Designing a nanobody against a DUF35 domain protein

The target, a DUF35 domain-containing protein from Mycolicibacterium thermoresistibile: MMVDLDARHFSPAARGELWLPRCPRCHRWWWYPTEFGPCCASGYEWVEVPASGHVFTTTEVHRRFVDDFEIPYRVGLVIPDAAPEIRLVVRFRGRPQVGTPVRLDGVATTGAGSALVFAPA

The starting binder, a nanobody (VHH): QVQLVESGGGLVQAGDSLRLSCAASGRTSSHLGDGWFRQALGKEREFVAVIRSSSGSTYYTDSVKGRFTISRDNAKNTVYLQMNSLKPEDTAVYYCARLLGLTLDPSHWVNDAGYWGQGTQVTVSS

Predicted structure:
């Protein structure tokens, strides 16, 4: 079965909940999950974690890659507090600096897909 | 980091009530819920009741629904388990826990605890 990220990840995120996949046997976090499962099981367990993390990288985009985003906009990687081995690709609200705490603040959905939005904590 | 201290256990007769308390102290950190778990002799530790930190929503294992109530006093940083209509089958060591995650399947919530109390014995005689 294909992993349904809209149901497991993005719909919950729109209501402020951060859900992440991990191996049910060794509890290692995975991103992105595949239909073949993690390292030692055939599927993932989905776990709600605190909707917080810190900025790993950030940059400002000045070219229009996504028609529905106002330019310039900020994107980057967040390390979730509960899952330090993964990096989430996100859009940033405001201008948080590398290493600073951030918190999930919704989902930006376009014709090209969905992205988590994180804001300064 | 966080220290959890249970109190309120004891020996009671079937039909009696007990109220367990779990006082949390130490450095504040993000968590999703607080809960009570129990371990009967020769059994694995199991979920009893959980209260979500954000919404206050409560969840109970089937065998205690309608009899046990979990509640939280945020001002005292304390979680309670009111146990009514106690049965001999409720005999166990009761542990409070702070849950750092919440797996979709509640039978796995024992693995989501980041901090545990020392446990308090509850014994229900017939």
């Amino acid at each position: 079965m294909m992993v349904d990220l809209d149901a497991r990840h993005f719909s919950p995120a729109a209501r402020g909940e951060l859900w992440l996949p991990r191996c049910p046997r060794c509890h290692r976090w995975w991103w992105y999950p595949t239909e073949f499962g993690p390292c030692c099981a055939s599927g993932y367990e989905w776990v709600e974690v605190p909707a917080s993390g810190h900025v790993f990288t950030t940059t400002e985009v000045h070219r229009r890659f996504v028609d529905d985003f106002e330019i310039p906009y900020r994107v980057g990687l967040v390390i979730p507090d509960a899952a330090p081995e993964i990096r989430l690709v996100v859009r940033f609200r405001g201008r948080p600096q590398v290493g600073t705490p951030v918190r999930l603040d919704g989902v930006a959905t376009t014709g090209a897909g969905s992205a988590l939005v994180f804001a300064p904590a | 980091q966080v220290q959890l201290v249970e109190s309120g256990g004891g020996l009671v007769q079937a039909g009696d009530s007990l109220r367990l308390s779990c006082a949390a102290s130490g450095r504040t950190s993000s968590h999703l819920g607080d809960g009570w778990f129990r371990q009967a002799l020769g059994k694995e530790r199991e979920f009893v009741a959980v209260i979500r930190s954000s919404s206050g929503s409560t969840y109970y294992t089937d065998s205690v629904k309608g009899r046990f109530t979990i509640s939280r006093d945020n001002a005292k940083n304390t979680v309670y388990l009111q146990m009514n209509s106690l049965k001999p089958e409720d005999t166990a060591v009761y542990y409070c826990a702070r849950l750092l995650g919440l797996t979709l399947d509640p039978s796995h919530w024992v693995n989501d605890a980041g901090y545990w109390g020392q446990g308090t014995q509850v014994t229900v005689s017939s």

Residues are numbered sequentially along each chain, not by an antibody scheme. Every structure and binding outcome here comes from computation, and none has been measured in the laboratory.

The site centres on the target's strand from E45 to E48 and the loop after it. The binder's CDR3 runs alongside: the backbones of L102 and L104 hydrogen-bond to target E48 and W46, T103 lies against E45 and V47, and H108 hydrogen-bonds to E45. Binder T103 and D112 also engage target R22. From CDR1, S30 and L32 rest on target P50, while R52 in CDR2 forms a salt bridge with target E48. Each candidate is built from the best sequence so far, the working design, and compared with it.

Q: Does L104→E, in CDR3, strengthen the binder's hold on the target?

A: Yes, predicted binding is far stronger. Leucine packs against target W19. Glutamate keeps the backbone hydrogen bond to W46 and trades that packing for a salt bridge with target R8, which probably explains the gain. This becomes the working design.

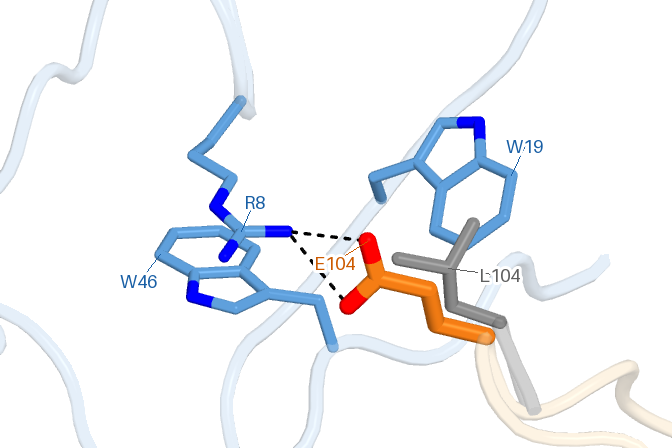
L104→E near target R8, W19 and W46, with the old side chain gray, the new one orange and target residues blue. These views use one predicted model apiece and draw its polar contacts as dashes; the description keeps to bonds found in a majority of the models.

Q: How would L102→F + E104→N change the interaction?

A: It would weaken it greatly in the model, which finds no reliable way to seat the binder. Asparagine lacks the charge that pairs with target R8, and phenylalanine adds bulk beside the backbone bond to E48. Either could be responsible, and neither is kept.

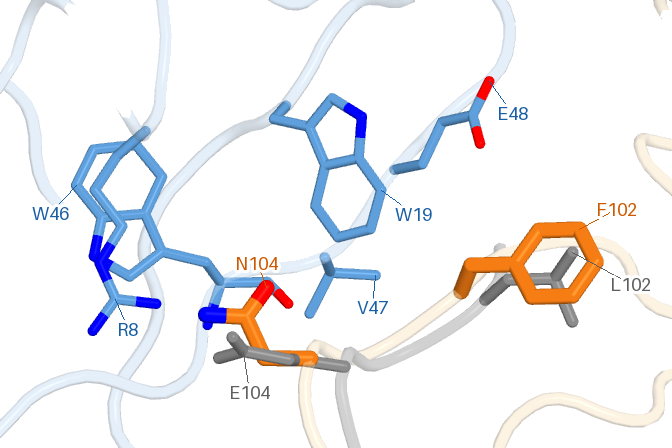
L102→F + E104→N with target R8, W19 and W46 to E48.

Q: Is S30→M + L102→R worth pursuing?

A: No, it is predicted to bind worse. Methionine adds contact with target S52, and arginine gains packing on W19 and a salt bridge with E48. However, binder E104 loses its backbone bond to target W46, and binder T103 leaves E45. The new contacts may come at the cost of CDR3's fit along the strand.

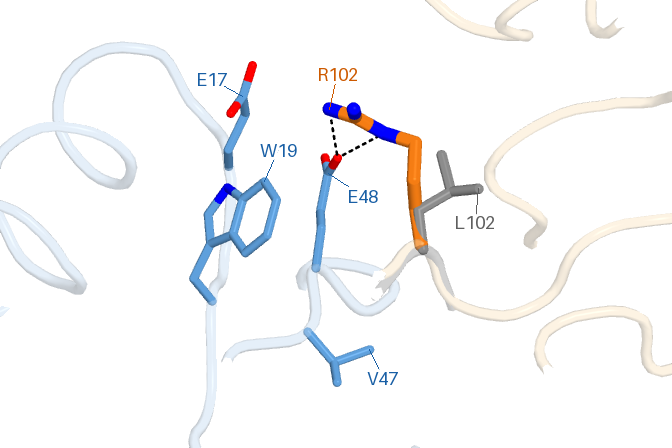
L102→R with target E17, W19, V47 and E48.

Q: Is E104→I + D112→E an improvement or a regression?

A: A large predicted regression. The longer acid at binder position 112 still pairs with target R22. Isoleucine packs on W19 but loses both the R8 salt bridge and the W46 backbone bond, and binder T103 slips off target E45. Position 104 is the likelier culprit, though the pair does not isolate it.

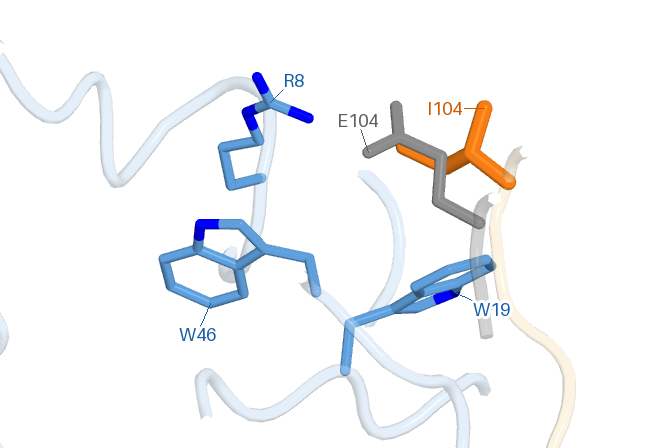
E104→I beside target R8, W19 and W46.

Q: Might L32→F + G101→A be expected to bind more poorly?

A: Yes, much poorer binding is expected, and no dependable complex emerges. In the working design, binder L32 lies across target E48, V49 and P50, while binder G101 only grazes V47 and E48. Both substitutions add volume along this stretch, so their effects cannot be told apart here.

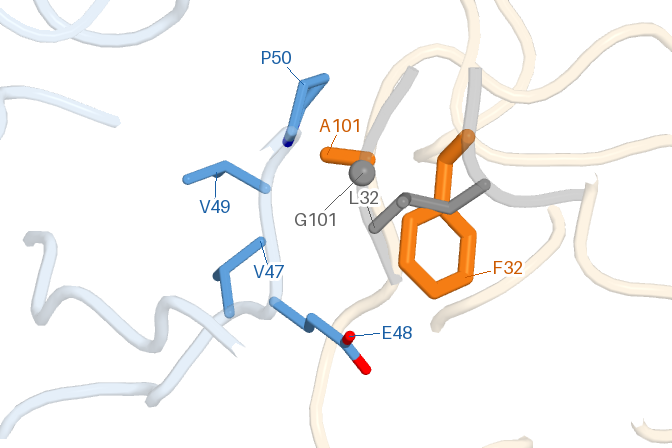
L32→F + G101→A along target V47 to P50.

Q: If L102→Y + N111→A were adopted, would it be worth keeping?

A: No, predicted binding declines sharply, and the binder's placement becomes uncertain. Binder N111 has no consistent target contact in the working design, whereas L102 bonds to the backbone of target E48. Suspicion again falls on a ring at 102, although N111 could matter to the loop's own shape.

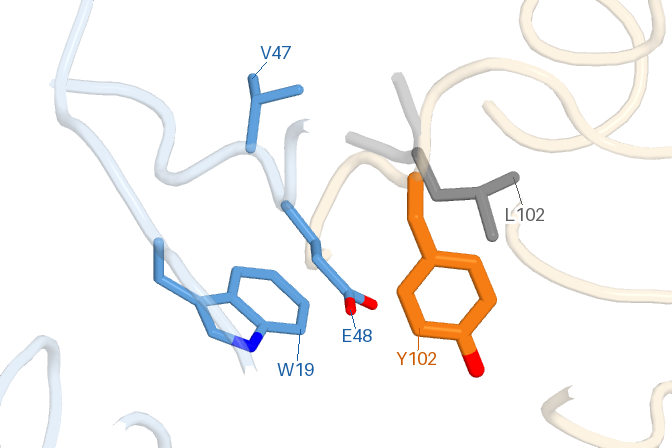
L102→Y near target W19, V47 and E48.

Q: Does E104→D tighten the binder's grip?

A: No, modelled binding gets weaker. Aspartate still pairs with target R8 and packs on W19, but the backbone bond to W46 disappears, as does binder T103's contact with target E45. Charge alone is not enough. Aspartate is one methylene shorter, and reaching the arginine plausibly pulls the loop away from the strand.

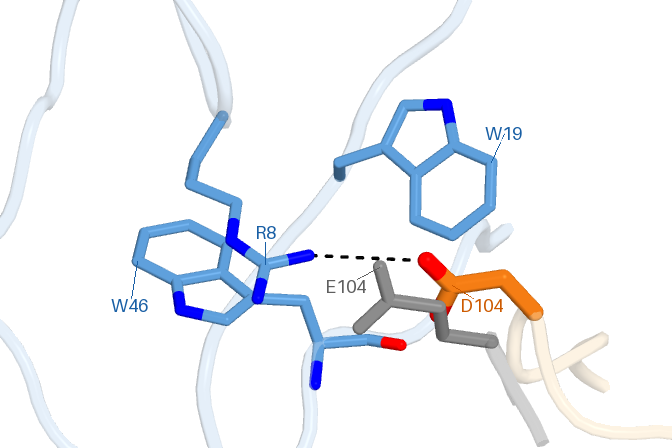
E104→D with target R8, W19 and W46.

Q: How would L32→F on its own change the interaction?

A: It would weaken predicted binding substantially. The ring touches the same target residues as leucine, E48, V49 and P50, but neighbouring binder S30 loses its contact with P50, while binder E104 picks up W19. These modest shifts do not fully explain so large a drop; the ring may fit poorly enough to displace CDR1.

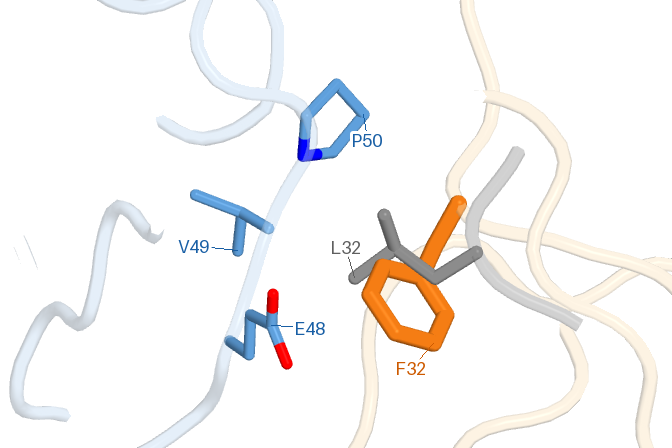
L32→F against target E48, V49 and P50.

Q: Is G101→A on its own worth pursuing?

A: Yes, it is predicted to bind better. Like glycine, alanine only brushes target V47 and E48, so contacts do not account for the gain. Alanine allows fewer backbone conformations and may steady CDR3. This also points to L32→F as the liability in their earlier pairing. A101 joins the working design.

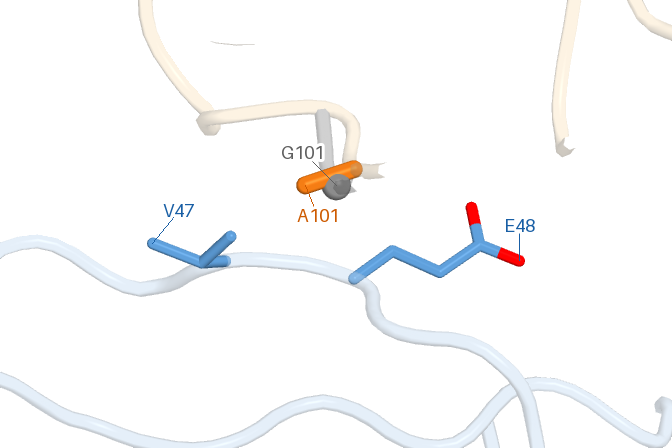
G101→A next to target V47 and E48.

Q: Does L102→N + E104→W count as an improvement or a regression?

A: A steep regression in the model. Asparagine retains the backbone bond to target E48. Tryptophan packs on W19 and hydrogen-bonds to E48, but gives up the links to R8 and W46. Binder T103 also loses target V47, and binder H108 loses E45, suggesting that much of the loop has shifted.

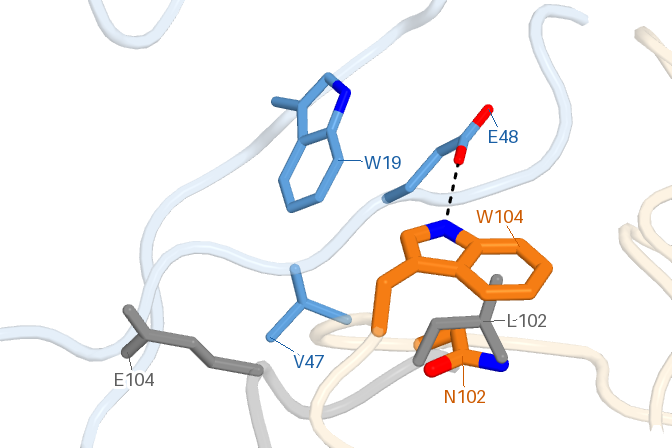
L102→N + E104→W near target W19, V47 and E48, with the old binder laid onto the new pose.

Q: Might R52→K + T103→P be expected to bind more poorly?

A: No, the prediction is that it binds better. By now binder R52 pairs with both target E17 and E48, and lysine preserves that arrangement. Threonine in the working design packs only on target V47; proline covers E45 as well, and its ring may stiffen CDR3 between the residues that bond to the strand. The credit belongs to the pair, and both substitutions are carried forward.

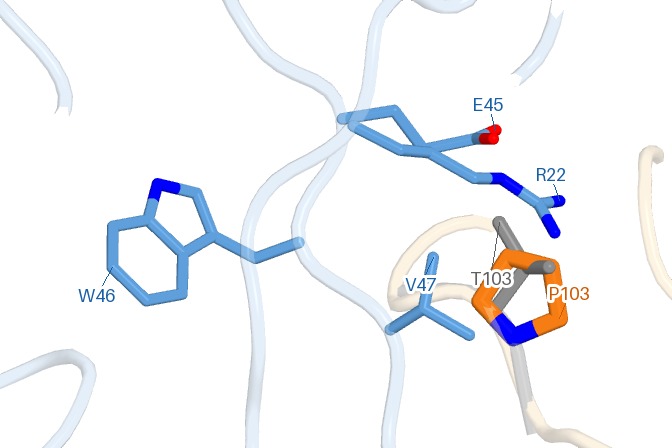
T103→P with target R22 and E45 to V47.

Q: Would L32→Y + E104→V be worth keeping if adopted?

A: No, computed binding falls steeply, leaving no trustworthy binding arrangement. Binder E104 now pairs with target R8, packs on W19 and W46, and hydrogen-bonds to the W46 backbone through both its main chain and its side chain. Valine has no polar side chain to offer, and tyrosine puts another ring at binder position 32. Both plausibly hurt.

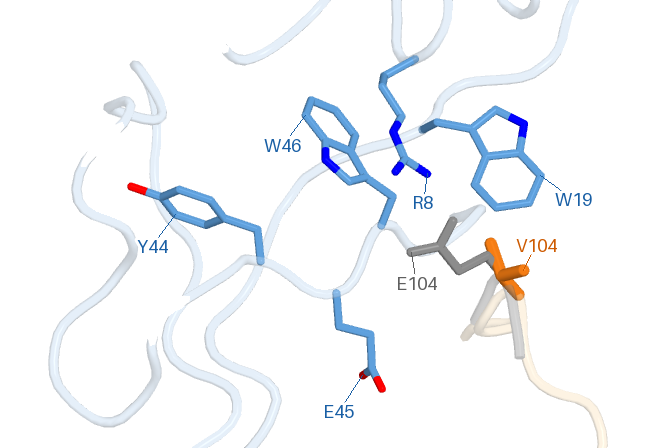
E104→V among target R8, W19 and Y44 to W46.

Q: Does L32→K + E104→Y strengthen the hold on the target?

A: No, predicted binding gets far weaker. Lysine keeps leucine's packing partners and adds a salt bridge with target E48. Tyrosine keeps W19 and the main-chain bond to W46, but loses R8 and the side-chain bond to W46, while binder P103 leaves target E45. The new salt bridge apparently cannot make up for these losses.

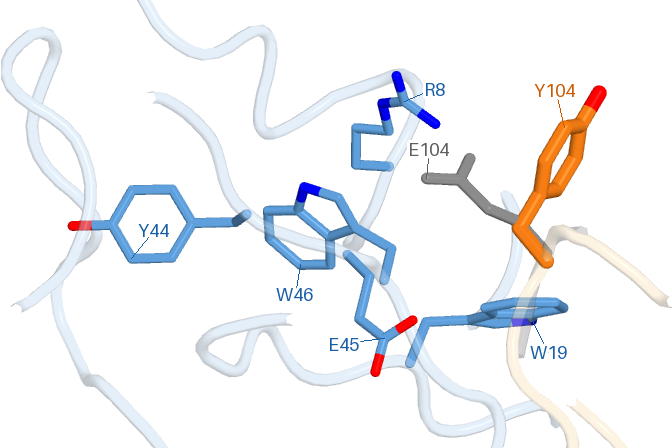
E104→Y among target R8, W19 and Y44 to W46.

Q: How would S30→D, in CDR1, change the interaction?

A: It likely would not change it; predicted binding is about the same. Serine's packing on target P50 gives way to a salt bridge with target R103. The exchange may simply be even, since a charge pair must pay for the water it displaces. The working design keeps serine.

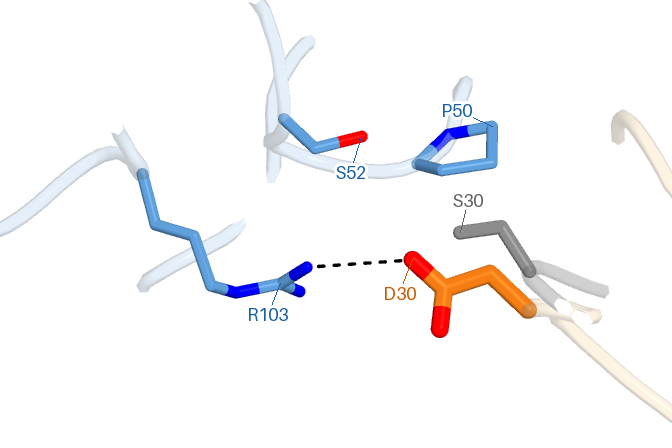
S30→D near target P50, S52 and R103.

Q: Is K52→N, in CDR2, worth pursuing?

A: Not for binding, which is essentially unchanged in the model. Salt bridges with target E17 and E48 are replaced by a hydrogen bond to E48, and binder S30 loses target P50. A positive charge here seems dispensable, though the working design retains lysine.

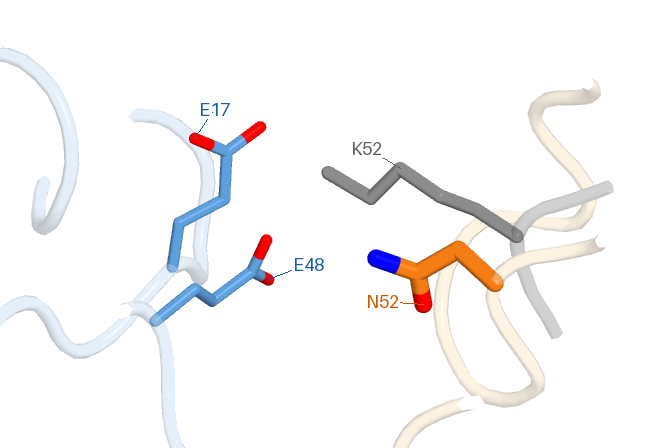
K52→N facing target E17 and E48.

Q: Is L102→G + E104→V an improvement or a regression?

A: A predicted regression. Glycine maintains the backbone bond to target E48, but valine keeps only W19, losing R8 and W46. Binder P103 and H108 both let go of target E45, and binder K52 loses E17. Binder S30 gains hydrogen bonds to target S52 and D81, which seem too little to offset a loosened CDR3.

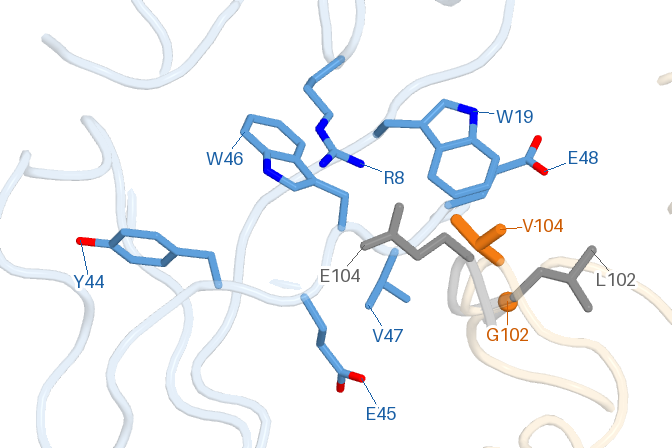
L102→G + E104→V with target R8, W19 and Y44 to E48.

Q: Might S30→D + L99→V be expected to bind more poorly?

A: No, better binding is expected. This time aspartate keeps the packing on target P50, hydrogen-bonds to target S52 and pairs with target R103, despite lying near the like charge of D81. Neither leucine nor valine at binder position 99 makes lasting contact with the target. Since S30→D alone makes no clear difference, valine may help indirectly, perhaps by changing how the loops sit, but it is never tested alone. Both substitutions are kept.

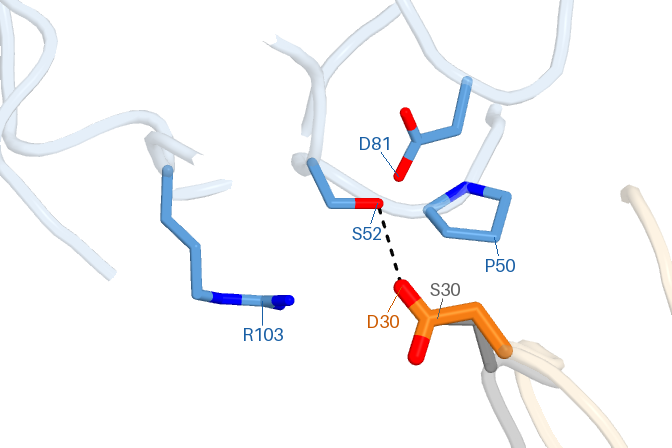
S30→D with target P50, S52, D81 and R103.

That candidate is the best overall, combining S30→D + R52→K + L99→V + G101→A + T103→P + L104→E. It is predicted to bind far better than the starting nanobody, and its interface is modelled with confidence.

The final sequence: QVQLVESGGGLVQAGDSLRLSCAASGRTSDHLGDGWFRQALGKEREFVAVIKSSSGSTYYTDSVKGRFTISRDNAKNTVYLQMNSLKPEDTAVYYCARVLALPEDPSHWVNDAGYWGQGTQVTVSS

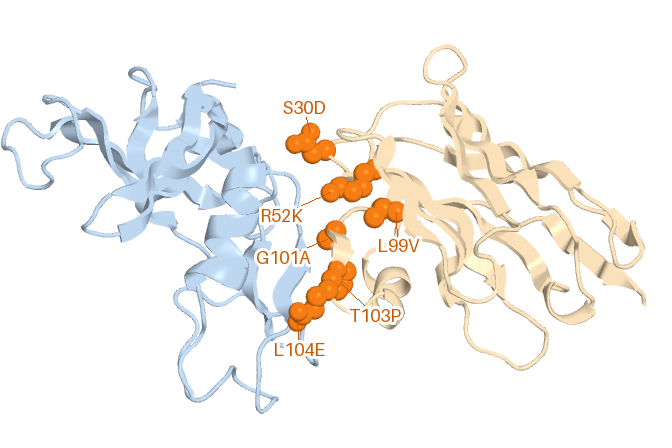
The whole final complex, with the target pale blue, the binder pale orange and side chains that differ from the start as orange spheres.

What does this target want from a binder? The predictions favor a CDR3 lying along the target's E45 to E48 strand, with backbone hydrogen bonds from binder positions 102 and 104. At 104 they favor glutamate, which has the charge for target R8 and the length to reach it while the backbone stays on W46. Alanine at 101 helps, and proline at 103, introduced with lysine at 52, covers target E45 and V47. Binder H108 and D112 supply partners for target E45 and R22.

In CDR1, the predictions favor leucine at 32 against target E48 to P50, and aspartate at 30, facing target R103, when valine occupies 99. Binder position 52 accepts either lysine or neutral asparagine beside target E48.

They disfavor rings at binder position 32, and shorter or uncharged side chains at 104. Leucine remains the safest choice at 102, although its replacements are only tested in pairs. Above all, avoid gaining a side-chain contact at the expense of CDR3's pairing with the target strand.